# Covering a Charged Helix and the Strand Beside It: A Minibinder for Muconolactone Delta-Isomerase

The surface covered here is a helix of muconolactone delta-isomerase, together with a short loop and the edge of a neighbouring strand. The helix offers a greasy stripe flanked by acidic and basic side chains. The strand adds polar side chains and exposed backbone. The enzyme takes part in the bacterial breakdown of aromatic compounds.

No binding was measured: the structures and the outcomes alike are what a structure prediction model computed.

Target sequence: MDFMVEMEIGVPPDLDAETLADLTRRERERAVEIFEAGDFFQQVWVVPGQRSRIMICSAADAKELHETFQSLPAFPWCRFKVSPLIGQAPGAPICPVD

Starting binder: SSSPSAAEAAALYAALKRGVRLIKRNVREKKRKAREKERKGGKTIEVDRIINIIEAFLEAGDVDNPYVIEVLLRKSREVVALLQ

Structure prediction before any mutation:
Amino acid sequence: MDFMVEMEIGVPPDLDAETLADLTRRERERAVEIFEAGDFFQQVWVVPGQRSRIMICSAADAKELHETFQSLPAFPWCRFKVSPLIGQAPGAPICPVD
Amino acid sequence: SSSPSAAEAAALYAALKRGVRLIKRNVREKKRKAREKERKGGKTIEVDRIINIIEAFLEAGDVDNPYVIEVLLRKSREVVALLQ
Repeated sequence: MDFMVEMEIGVPPDLDAETLADLTRRERERAVEIFEAGDFFQQVWVVPGQRSRIMICSAADAKELHETFQSLPAFPWCRFKVSPLIGQAPGAPICPVD
Repeated sequence: SSSPSAAEAAALYAALKRGVRLIKRNVREKKRKAREKERKGGKTIEVDRIINIIEAFLEAGDVDNPYVIEVLLRKSREVVALLQ
């Protein structure tokens, strides 16, 4: 199944620099592990001017999607908006006919 | 297990950026040729996926993390293999 995911991250502003640097390092390392292990990340965009990402993710179901996000070190400070997607063939009309 | 130093990681990062640019050019050319031949676009779709994710990591910064760079280099080798 494919999902469109809007992710926003807002770490506590009072984290000390060492803790924040360690969290950032662990987050990036876990994200790259997910990337190497399979095809979970289908597409990722950085949103200009925001601490956010728009993604297309592939998972077997919503449970696997959720568990994958829970594995991110920054998960407690993330907000996710998830939209399950139904695939369409490339070049299909915007308003499909029957 | 042996990770590159911070200076080596920065040099590999620059090389990775150049390599990604070259791969993107080759993928565009291969897509044009595939329309002239009965080639499936499946490998091209997988190449596009991998390149987009590598670029997202590069745009996020932190170019001196040796572990991240090593994984991105392994993924870039997978792209080269798919283009063979």

The binder is a small bundle of helices. Its second helix laid Arg49, Asn52 and Ile53 along the target's loop and strand, and Phe57 against the target's helix. A loop carrying Asp62 and Asn65 led into the third helix, where Tyr67, Val68, Val71, Leu72, Arg74 and Lys75 followed the same target helix.

Each design below was compared with the running best, at first the starting binder. A design predicted to bind better took over that role; any other was set aside.

## The greasy stripe and its charged flanks

The first design was Phe57Leu/Tyr67Arg. In the starting binder, Phe57 lay against the target's Ala31, Val32 and Phe35, and Tyr67 covered Glu29, Val32 and Glu33. Carrying Phe57Leu/Tyr67Arg, the complex with the target was predicted to be less stable than the running best. The new side chains had no pose reliable enough to read. Arginine's charge should suit the two glutamates, so the loss of the ring at 57 may have mattered more, but the pair cannot be separated.

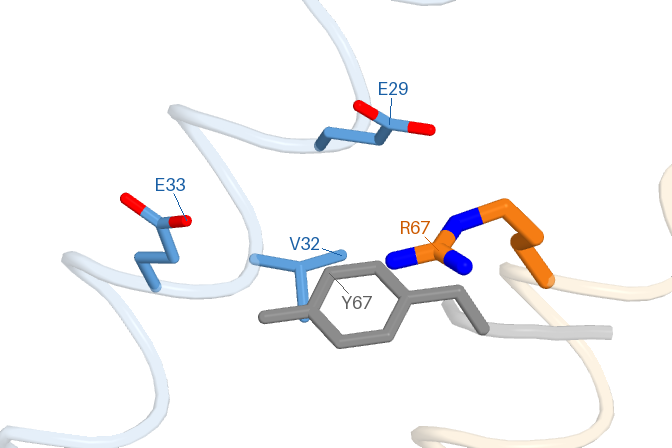
Tyr67Arg near the target's Glu29, Val32 and Glu33, with the old side chain in gray, the new one in orange and the target's residues in blue. Dashes in these pictures mark polar contacts in a single prediction; the text follows the consensus of the predictions, so the two can differ.

The next design, Phe57Tyr/Tyr67Phe, altered the same two contacts, adding a hydroxyl at 57 and removing one at 67. The predicted outcome of Phe57Tyr/Tyr67Phe for engagement of the target was a loss. Again the new contacts could not be read with confidence. Both positions stayed aromatic, so ring character alone was not enough; a polar group added against the greasy stripe is one possible cause.

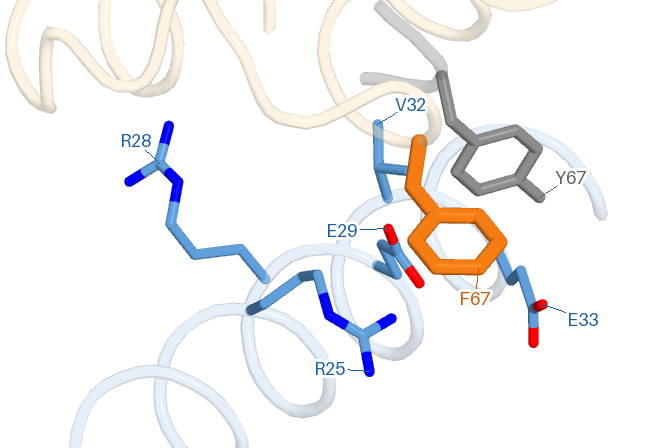
Tyr67Phe laid onto the earlier design's pose, near the target's Arg25, Arg28, Glu29, Val32 and Glu33.

Asp62Asn/Arg74Gln concerned two charge pairs: the binder's Asp62 with the target's Arg28, and the binder's Arg74 with the target's Glu36. The Asp62Asn/Arg74Gln variant was built from the running best. Toward the target, it was predicted to be the weaker binder. No dependable pose showed what the new side chains did, but both are neutral and cannot form a salt bridge, which probably cost something.

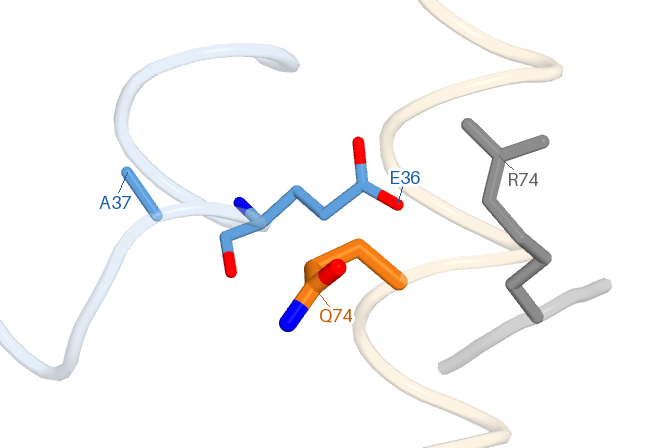
Arg74Gln laid onto the earlier design's pose, near the target's Glu36 and Ala37.

## Helix 1 and the region around Phe35

Ala6Pro/Lys30Ala fell in the binder's first helix, where neither original residue had a lasting contact with the target. I'd call Ala6Pro/Lys30Ala a clear winner for binding the target, with a large predicted gain, and it became the running best. The new residues did not touch the target either, and Asn52 even lost its contacts with Gln43 and the backbone of Val44. The contacts therefore do not explain the gain. An effect on the binder's own fold is possible but not shown.

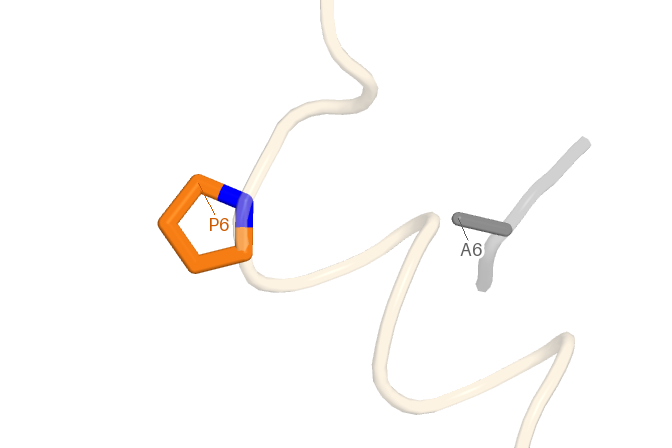
Ala6Pro, with the old binder laid onto the new pose and no target residue close enough to be drawn.

Ile50Glu/Lys75Leu involved two neighbours of the target's Phe35: Ile50 sat at the margin of contact, while Lys75 rested against the ring. On this prediction, Ile50Glu/Lys75Leu would make binding much weaker. The new contacts were too uncertain to read. A charged glutamate near a greasy ring is a plausible culprit, though leucine's share is unknown.

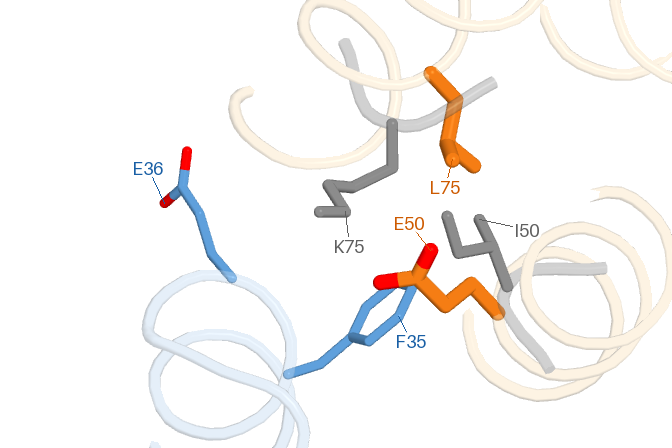
Ile50Glu and Lys75Leu laid onto the earlier design's pose, near the target's Phe35 and Glu36.

## The loop beside Arg28

In Phe57Trp/Asp62Gln, the first substitution replaced the ring against Ala31, Val32 and Phe35, and the second replaced the acid paired with the target's Arg28. Carrying Phe57Trp/Asp62Gln, the complex was predicted to be less stable than the running best. Trp57 lay on Arg28, Ala31 and Val32 but no longer on Phe35. Gln62 touched Arg28 without a salt bridge; the binder's Asp64 formed one instead, while the backbone of Ala60 lost its hydrogen bond to Arg28. The larger ring seems to have been a poor substitute for phenylalanine, though Gln62 may share the blame.

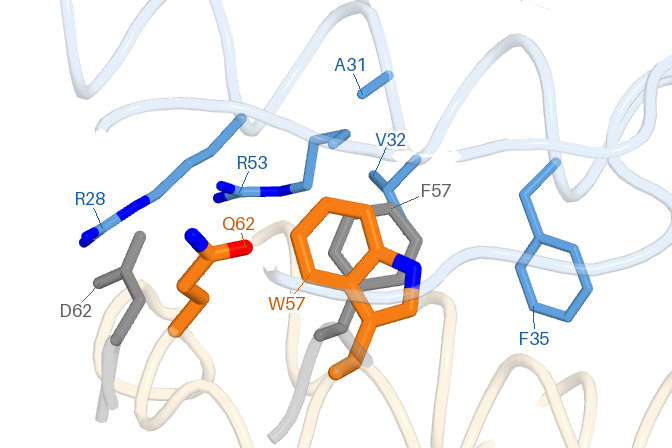
Phe57Trp and Asp62Gln near the target's Arg28, Ala31, Val32, Phe35 and Arg53.

Asp62Trp/Lys75Ile again removed the acid facing Arg28, and also replaced the lysine resting on Phe35. The predicted outcome of Asp62Trp/Lys75Ile for engagement of the target was a large loss. Trp62 covered Arg28 and Ala31, and Ile75 kept its contact with Phe35. Arg49 gained a salt bridge with the target's Asp39, and Asn52 touched Gln43, but the binder's Glu46 came close to Asp39, which has the same charge. The missing charge pair at 62 is a likely contributor.

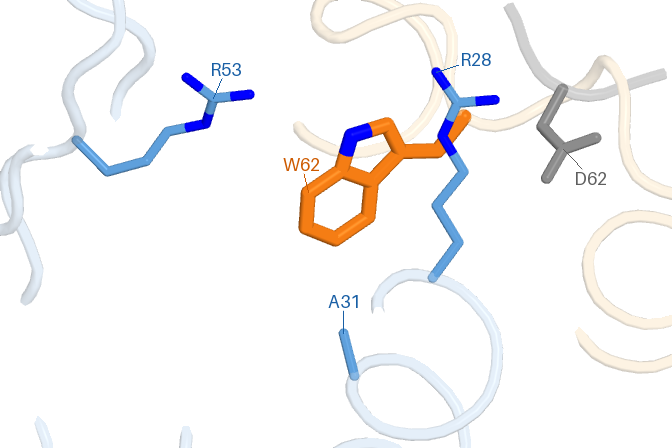
Asp62Trp near the target's Arg28, Ala31 and Arg53.

## From the strand to the far end of the helix

Arg49Ser/Ile53Ala trimmed two large side chains. Arg49 had packed on Asp39 and Gln42 and hydrogen-bonded to the backbone of Phe41; Ile53 had covered Phe35, Phe41, Gln43 and Val44. The Arg49Ser/Ile53Ala variant was built from the running best. Toward the target, it was predicted to be much the weaker binder. Ser49 reached only Gln42, and Ala53 only Phe35. Asn52 recovered its contacts with Gln43 and the backbone of Val44, but that apparently did not make up for the lost coverage.

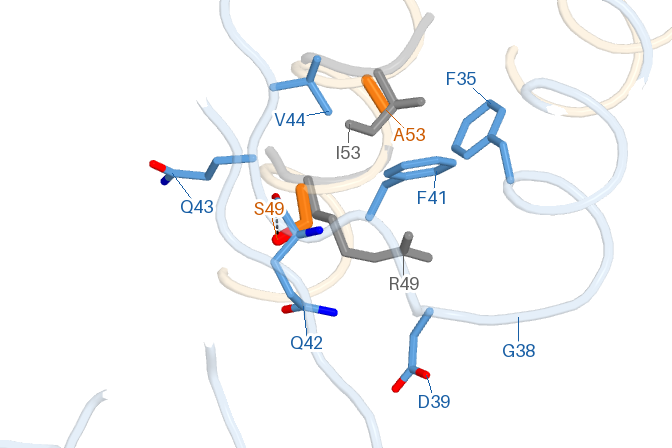
Arg49Ser and Ile53Ala near the target's Phe35, Gly38, Asp39, Phe41, Gln42, Gln43 and Val44.

Ala60Lys/Val71Ala came next. Ala60 had offered a backbone hydrogen bond to the target's Arg28, and Val71 had packed on Val32 and Glu36. I'd call Ala60Lys/Val71Ala a loser for binding the target, with a large predicted loss. No trustworthy new contacts emerged. Lysine may have brought a like charge towards Arg28, and alanine offers less greasy surface than valine; either could have hurt.

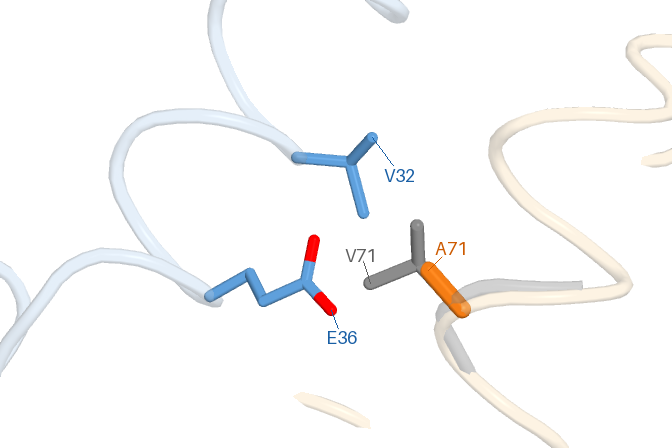
Val71Ala laid onto the earlier design's pose, near the target's Val32 and Glu36.

Tyr67Leu/Arg74Pro replaced a tyrosine that touched Glu29 and Val32 in the running best, and the arginine paired with Glu36. On this prediction, Tyr67Leu/Arg74Pro would make binding much weaker. Leu67 kept Glu29 but lost Val32, and Pro74 had no lasting contact. Proline cannot form a salt bridge and often disturbs a helix, so it may account for much of the damage.

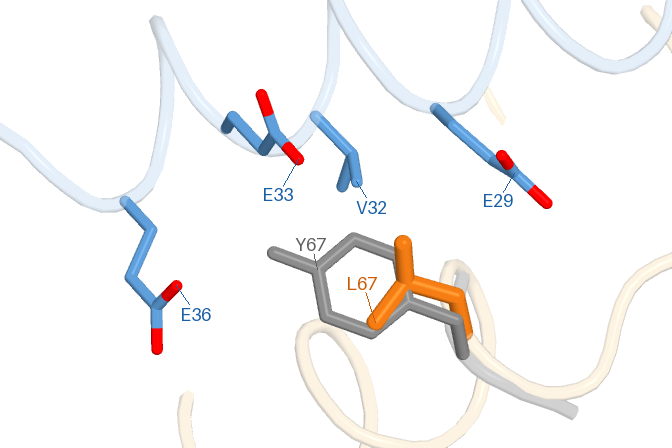
Tyr67Leu near the target's Glu29, Val32, Glu33 and Glu36.

## The end of helix 2, Phe35 and the strand

Ala60Tyr/Lys75Met changed the residue whose backbone bonded to the target's Arg28 and the lysine lying on Phe35. Carrying Ala60Tyr/Lys75Met, the complex was predicted to be about as stable as the running best, which stayed in place. Tyr60 traded the bond to Arg28 for packing on Val46, while Met75 kept Phe35 and added Glu36. New greasy contact may have offset the lost hydrogen bond.

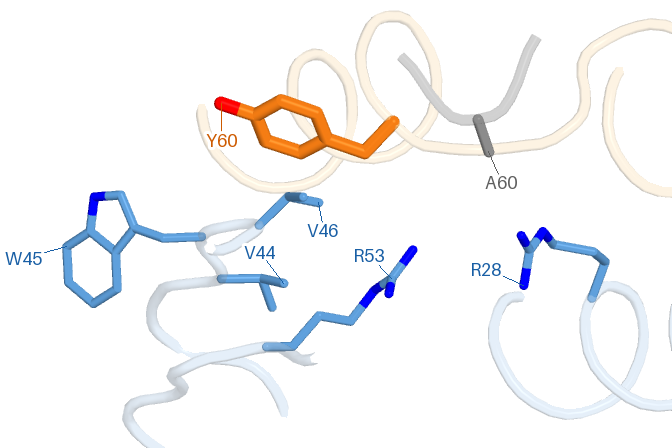
Ala60Tyr near the target's Arg28, Val44, Trp45, Val46 and Arg53.

Leu72Phe/Arg74Ile placed a larger side chain where Leu72 met Phe35, and a neutral one where Arg74 paired with Glu36. The predicted outcome of Leu72Phe/Arg74Ile for engagement of the target was a large loss. The model gave no firm view of the new contacts. Isoleucine cannot replace the charge pair, a plausible part of the cost; the effect of the added bulk at 72 cannot be isolated.

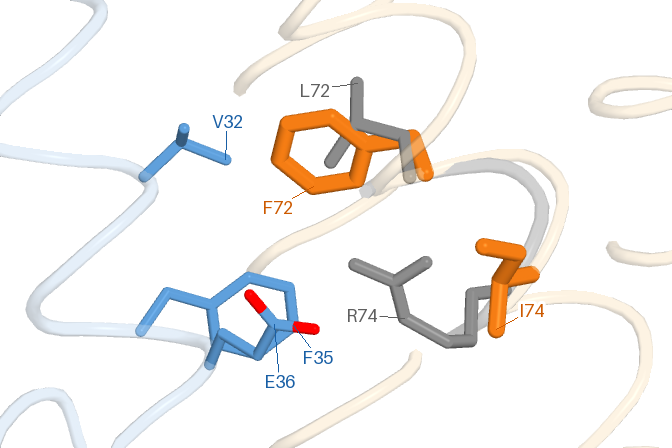
Leu72Phe and Arg74Ile laid onto the earlier design's pose, near the target's Val32, Phe35 and Glu36.

In Val20Thr/Ile53Val, Val20 had no lasting target contact, whereas Ile53 covered Phe35, Phe41, Gln43 and Val44. The Val20Thr/Ile53Val variant was built from the running best. Toward the target, it was predicted to be neither clearly stronger nor weaker, and it was not carried forward. Val53 kept the two phenylalanines. Arg49 swapped its contacts with Asp39 and the Phe41 backbone for a hydrogen bond to Gln42, and Asn52 bonded to the backbone of Val44. Valine probably kept enough greasy surface.

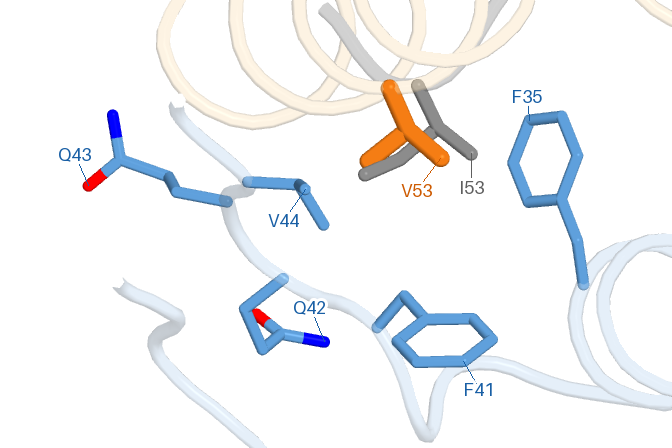
Ile53Val near the target's Phe35, Phe41, Gln42, Gln43 and Val44.

## The glutamates and the greasy stripe between them

Tyr67Ala/Lys75Val shortened the tyrosine on Glu29 and Val32 and the lysine on Phe35. I'd call Tyr67Ala/Lys75Val a loser for binding the target, on the prediction. Ala67 still touched Glu29 but not Val32, while Val75 held on to Phe35. Alanine's small size, with nothing gained in exchange, is the likelier reason.

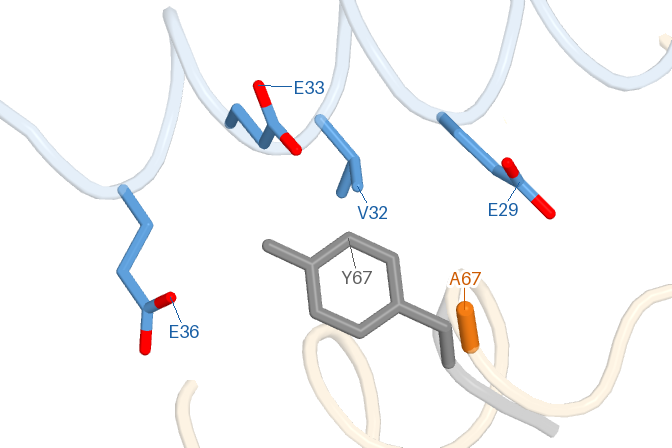
Tyr67Ala near the target's Glu29, Val32, Glu33 and Glu36.

Phe57Val/Val71Thr affected both the ring on Ala31, Val32 and Phe35 and the valine on Val32 and Glu36. On this prediction, Phe57Val/Val71Thr would make binding much weaker. The new contacts could not be placed reliably. Valine is smaller than phenylalanine, and threonine is more polar than valine, so the greasy contact was probably weakened.

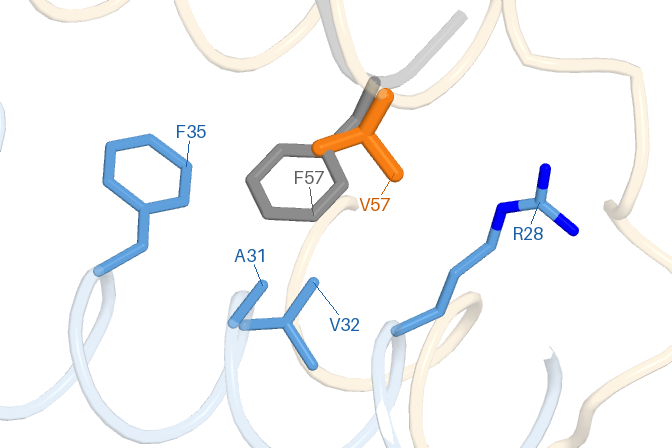
Phe57Val near the target's Arg28, Ala31, Val32 and Phe35.

Asn65Glu/Tyr67Lys introduced one acid and one base. Asn65 had packed on and hydrogen-bonded to the target's Glu29; Tyr67 had touched Glu29 and Val32. Carrying Asn65Glu/Tyr67Lys, the complex was predicted to be more stable than the running best, and it took over that role. Glu65 packed on Arg25 and Arg28 and formed a salt bridge with Arg28; Lys67 packed on and paired with Glu33. Asn52 also regained Gln43 and the Val44 backbone, while Ala60 lost its bond to Arg28. Matching opposite charges is the likely reason, shared between the two substitutions.

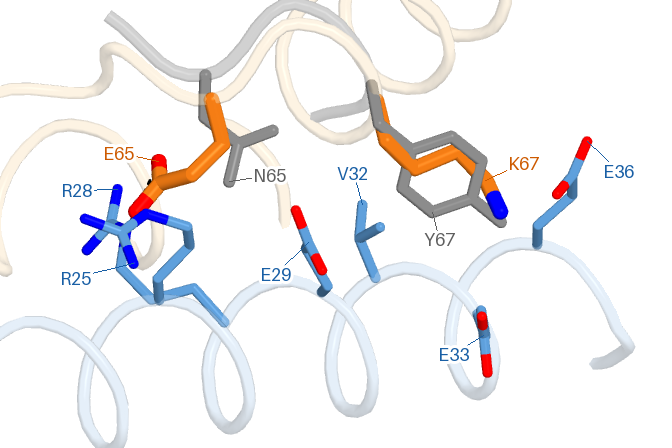
Asn65Glu and Tyr67Lys near the target's Arg25, Arg28, Glu29, Val32, Glu33 and Glu36.

## Neighbours along the helix and the strand

Phe57Leu/Val68Ile was built on that new running best. Phe57 still covered Ala31, Val32 and Phe35, and Val68 packed on Arg28, Glu29 and Val32. The predicted outcome of Phe57Leu/Val68Ile for engagement of the target was a large loss. Leu57 gave up Ala31, while Ile68 kept all its contacts. Nearby, Lys67 lost its salt bridge with Glu33, and Glu65 lost its packing on Arg28 and came close to the like-charged Glu29. Losing the aromatic ring may have unsettled these neighbours.

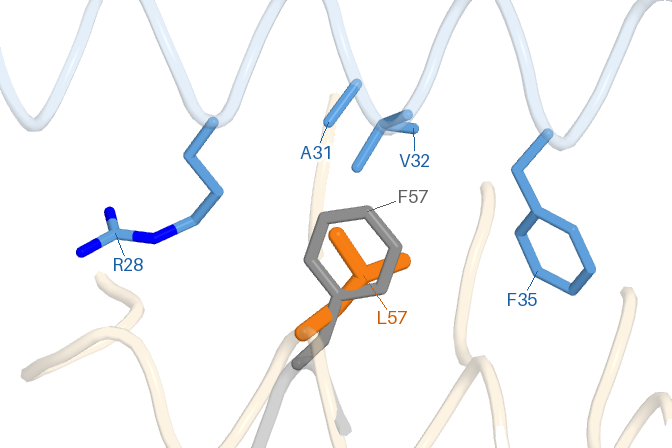
Phe57Leu near the target's Arg28, Ala31, Val32 and Phe35.

Tyr13Arg/Ile53Val paired a residue without lasting target contact with the isoleucine on Phe35, Phe41, Gln43 and Val44. The Tyr13Arg/Ile53Val variant was built from the running best. Toward the target, it was predicted to be about equal, and the running best stood. Arg13 made no lasting contact. Val53 kept Phe35 and Phe41, though Arg49 lost its packing on Asp39. As before, valine's greasy surface seems to have sufficed.

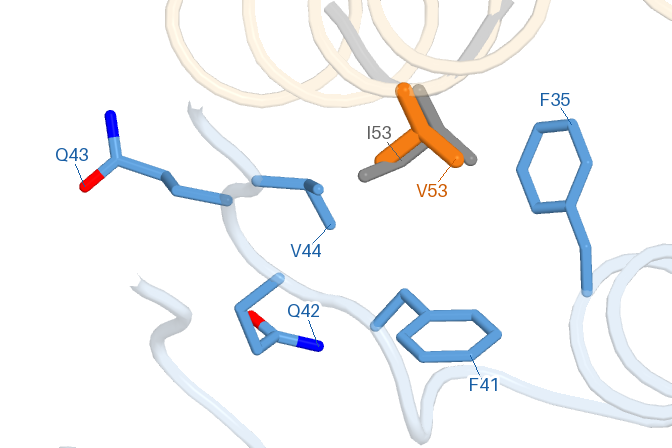
Ile53Val near the target's Phe35, Phe41, Gln42, Gln43 and Val44.

## The overall best design

The overall best was the design carrying Ala6Pro/Lys30Ala and Asn65Glu/Tyr67Lys, predicted to bind far better than the starting binder.

Final binder: SSSPSPAEAAALYAALKRGVRLIKRNVREAKRKAREKERKGGKTIEVDRIINIIEAFLEAGDVDEPKVIEVLLRKSREVVALLQ

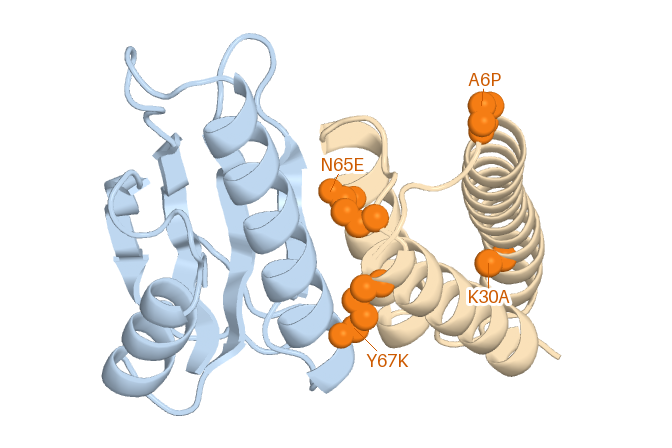
The whole final complex, with the target in pale blue, the binder in pale orange and the side chains that differ from the start shown as orange spheres.

## What this target wants from a binder

The predictions favor phenylalanine at 57, against the target's Ala31, Val32 and Phe35. Leucine, valine, tyrosine and tryptophan all appeared in weaker designs, though always beside a second substitution. Position 53 wants a greasy side chain: valine was tolerated twice, while alanine came with a large loss alongside Arg49Ser. Keeping Arg49 is therefore prudent, but not proven essential.

Around the target's charged residues, opposites are favored. Glu65 facing Arg28 and Lys67 facing Glu33 arrived together in a better design, so their shares are unknown. A positive charge at 67 is no guarantee, since arginine there failed beside Phe57Leu. Asp62 and Arg74 are best kept: every replacement tried at either sat in a weaker design, again never alone.

On the third helix, Val71 and Leu72 are safer left as they are, as is Val68, although isoleucine there kept its contacts. Position 75 is less clear; methionine was tolerated beside Ala60Tyr, while leucine, isoleucine and valine appeared only in weaker pairs. The predictions advise against an acid at 50 near Phe35, a proline at 74, and lysine at 60 near Arg28, each with the doubt that a partner brings. Finally, residues away from the interface deserve attention: Ala6Pro/Lys30Ala brought a large predicted gain that no target contact explains.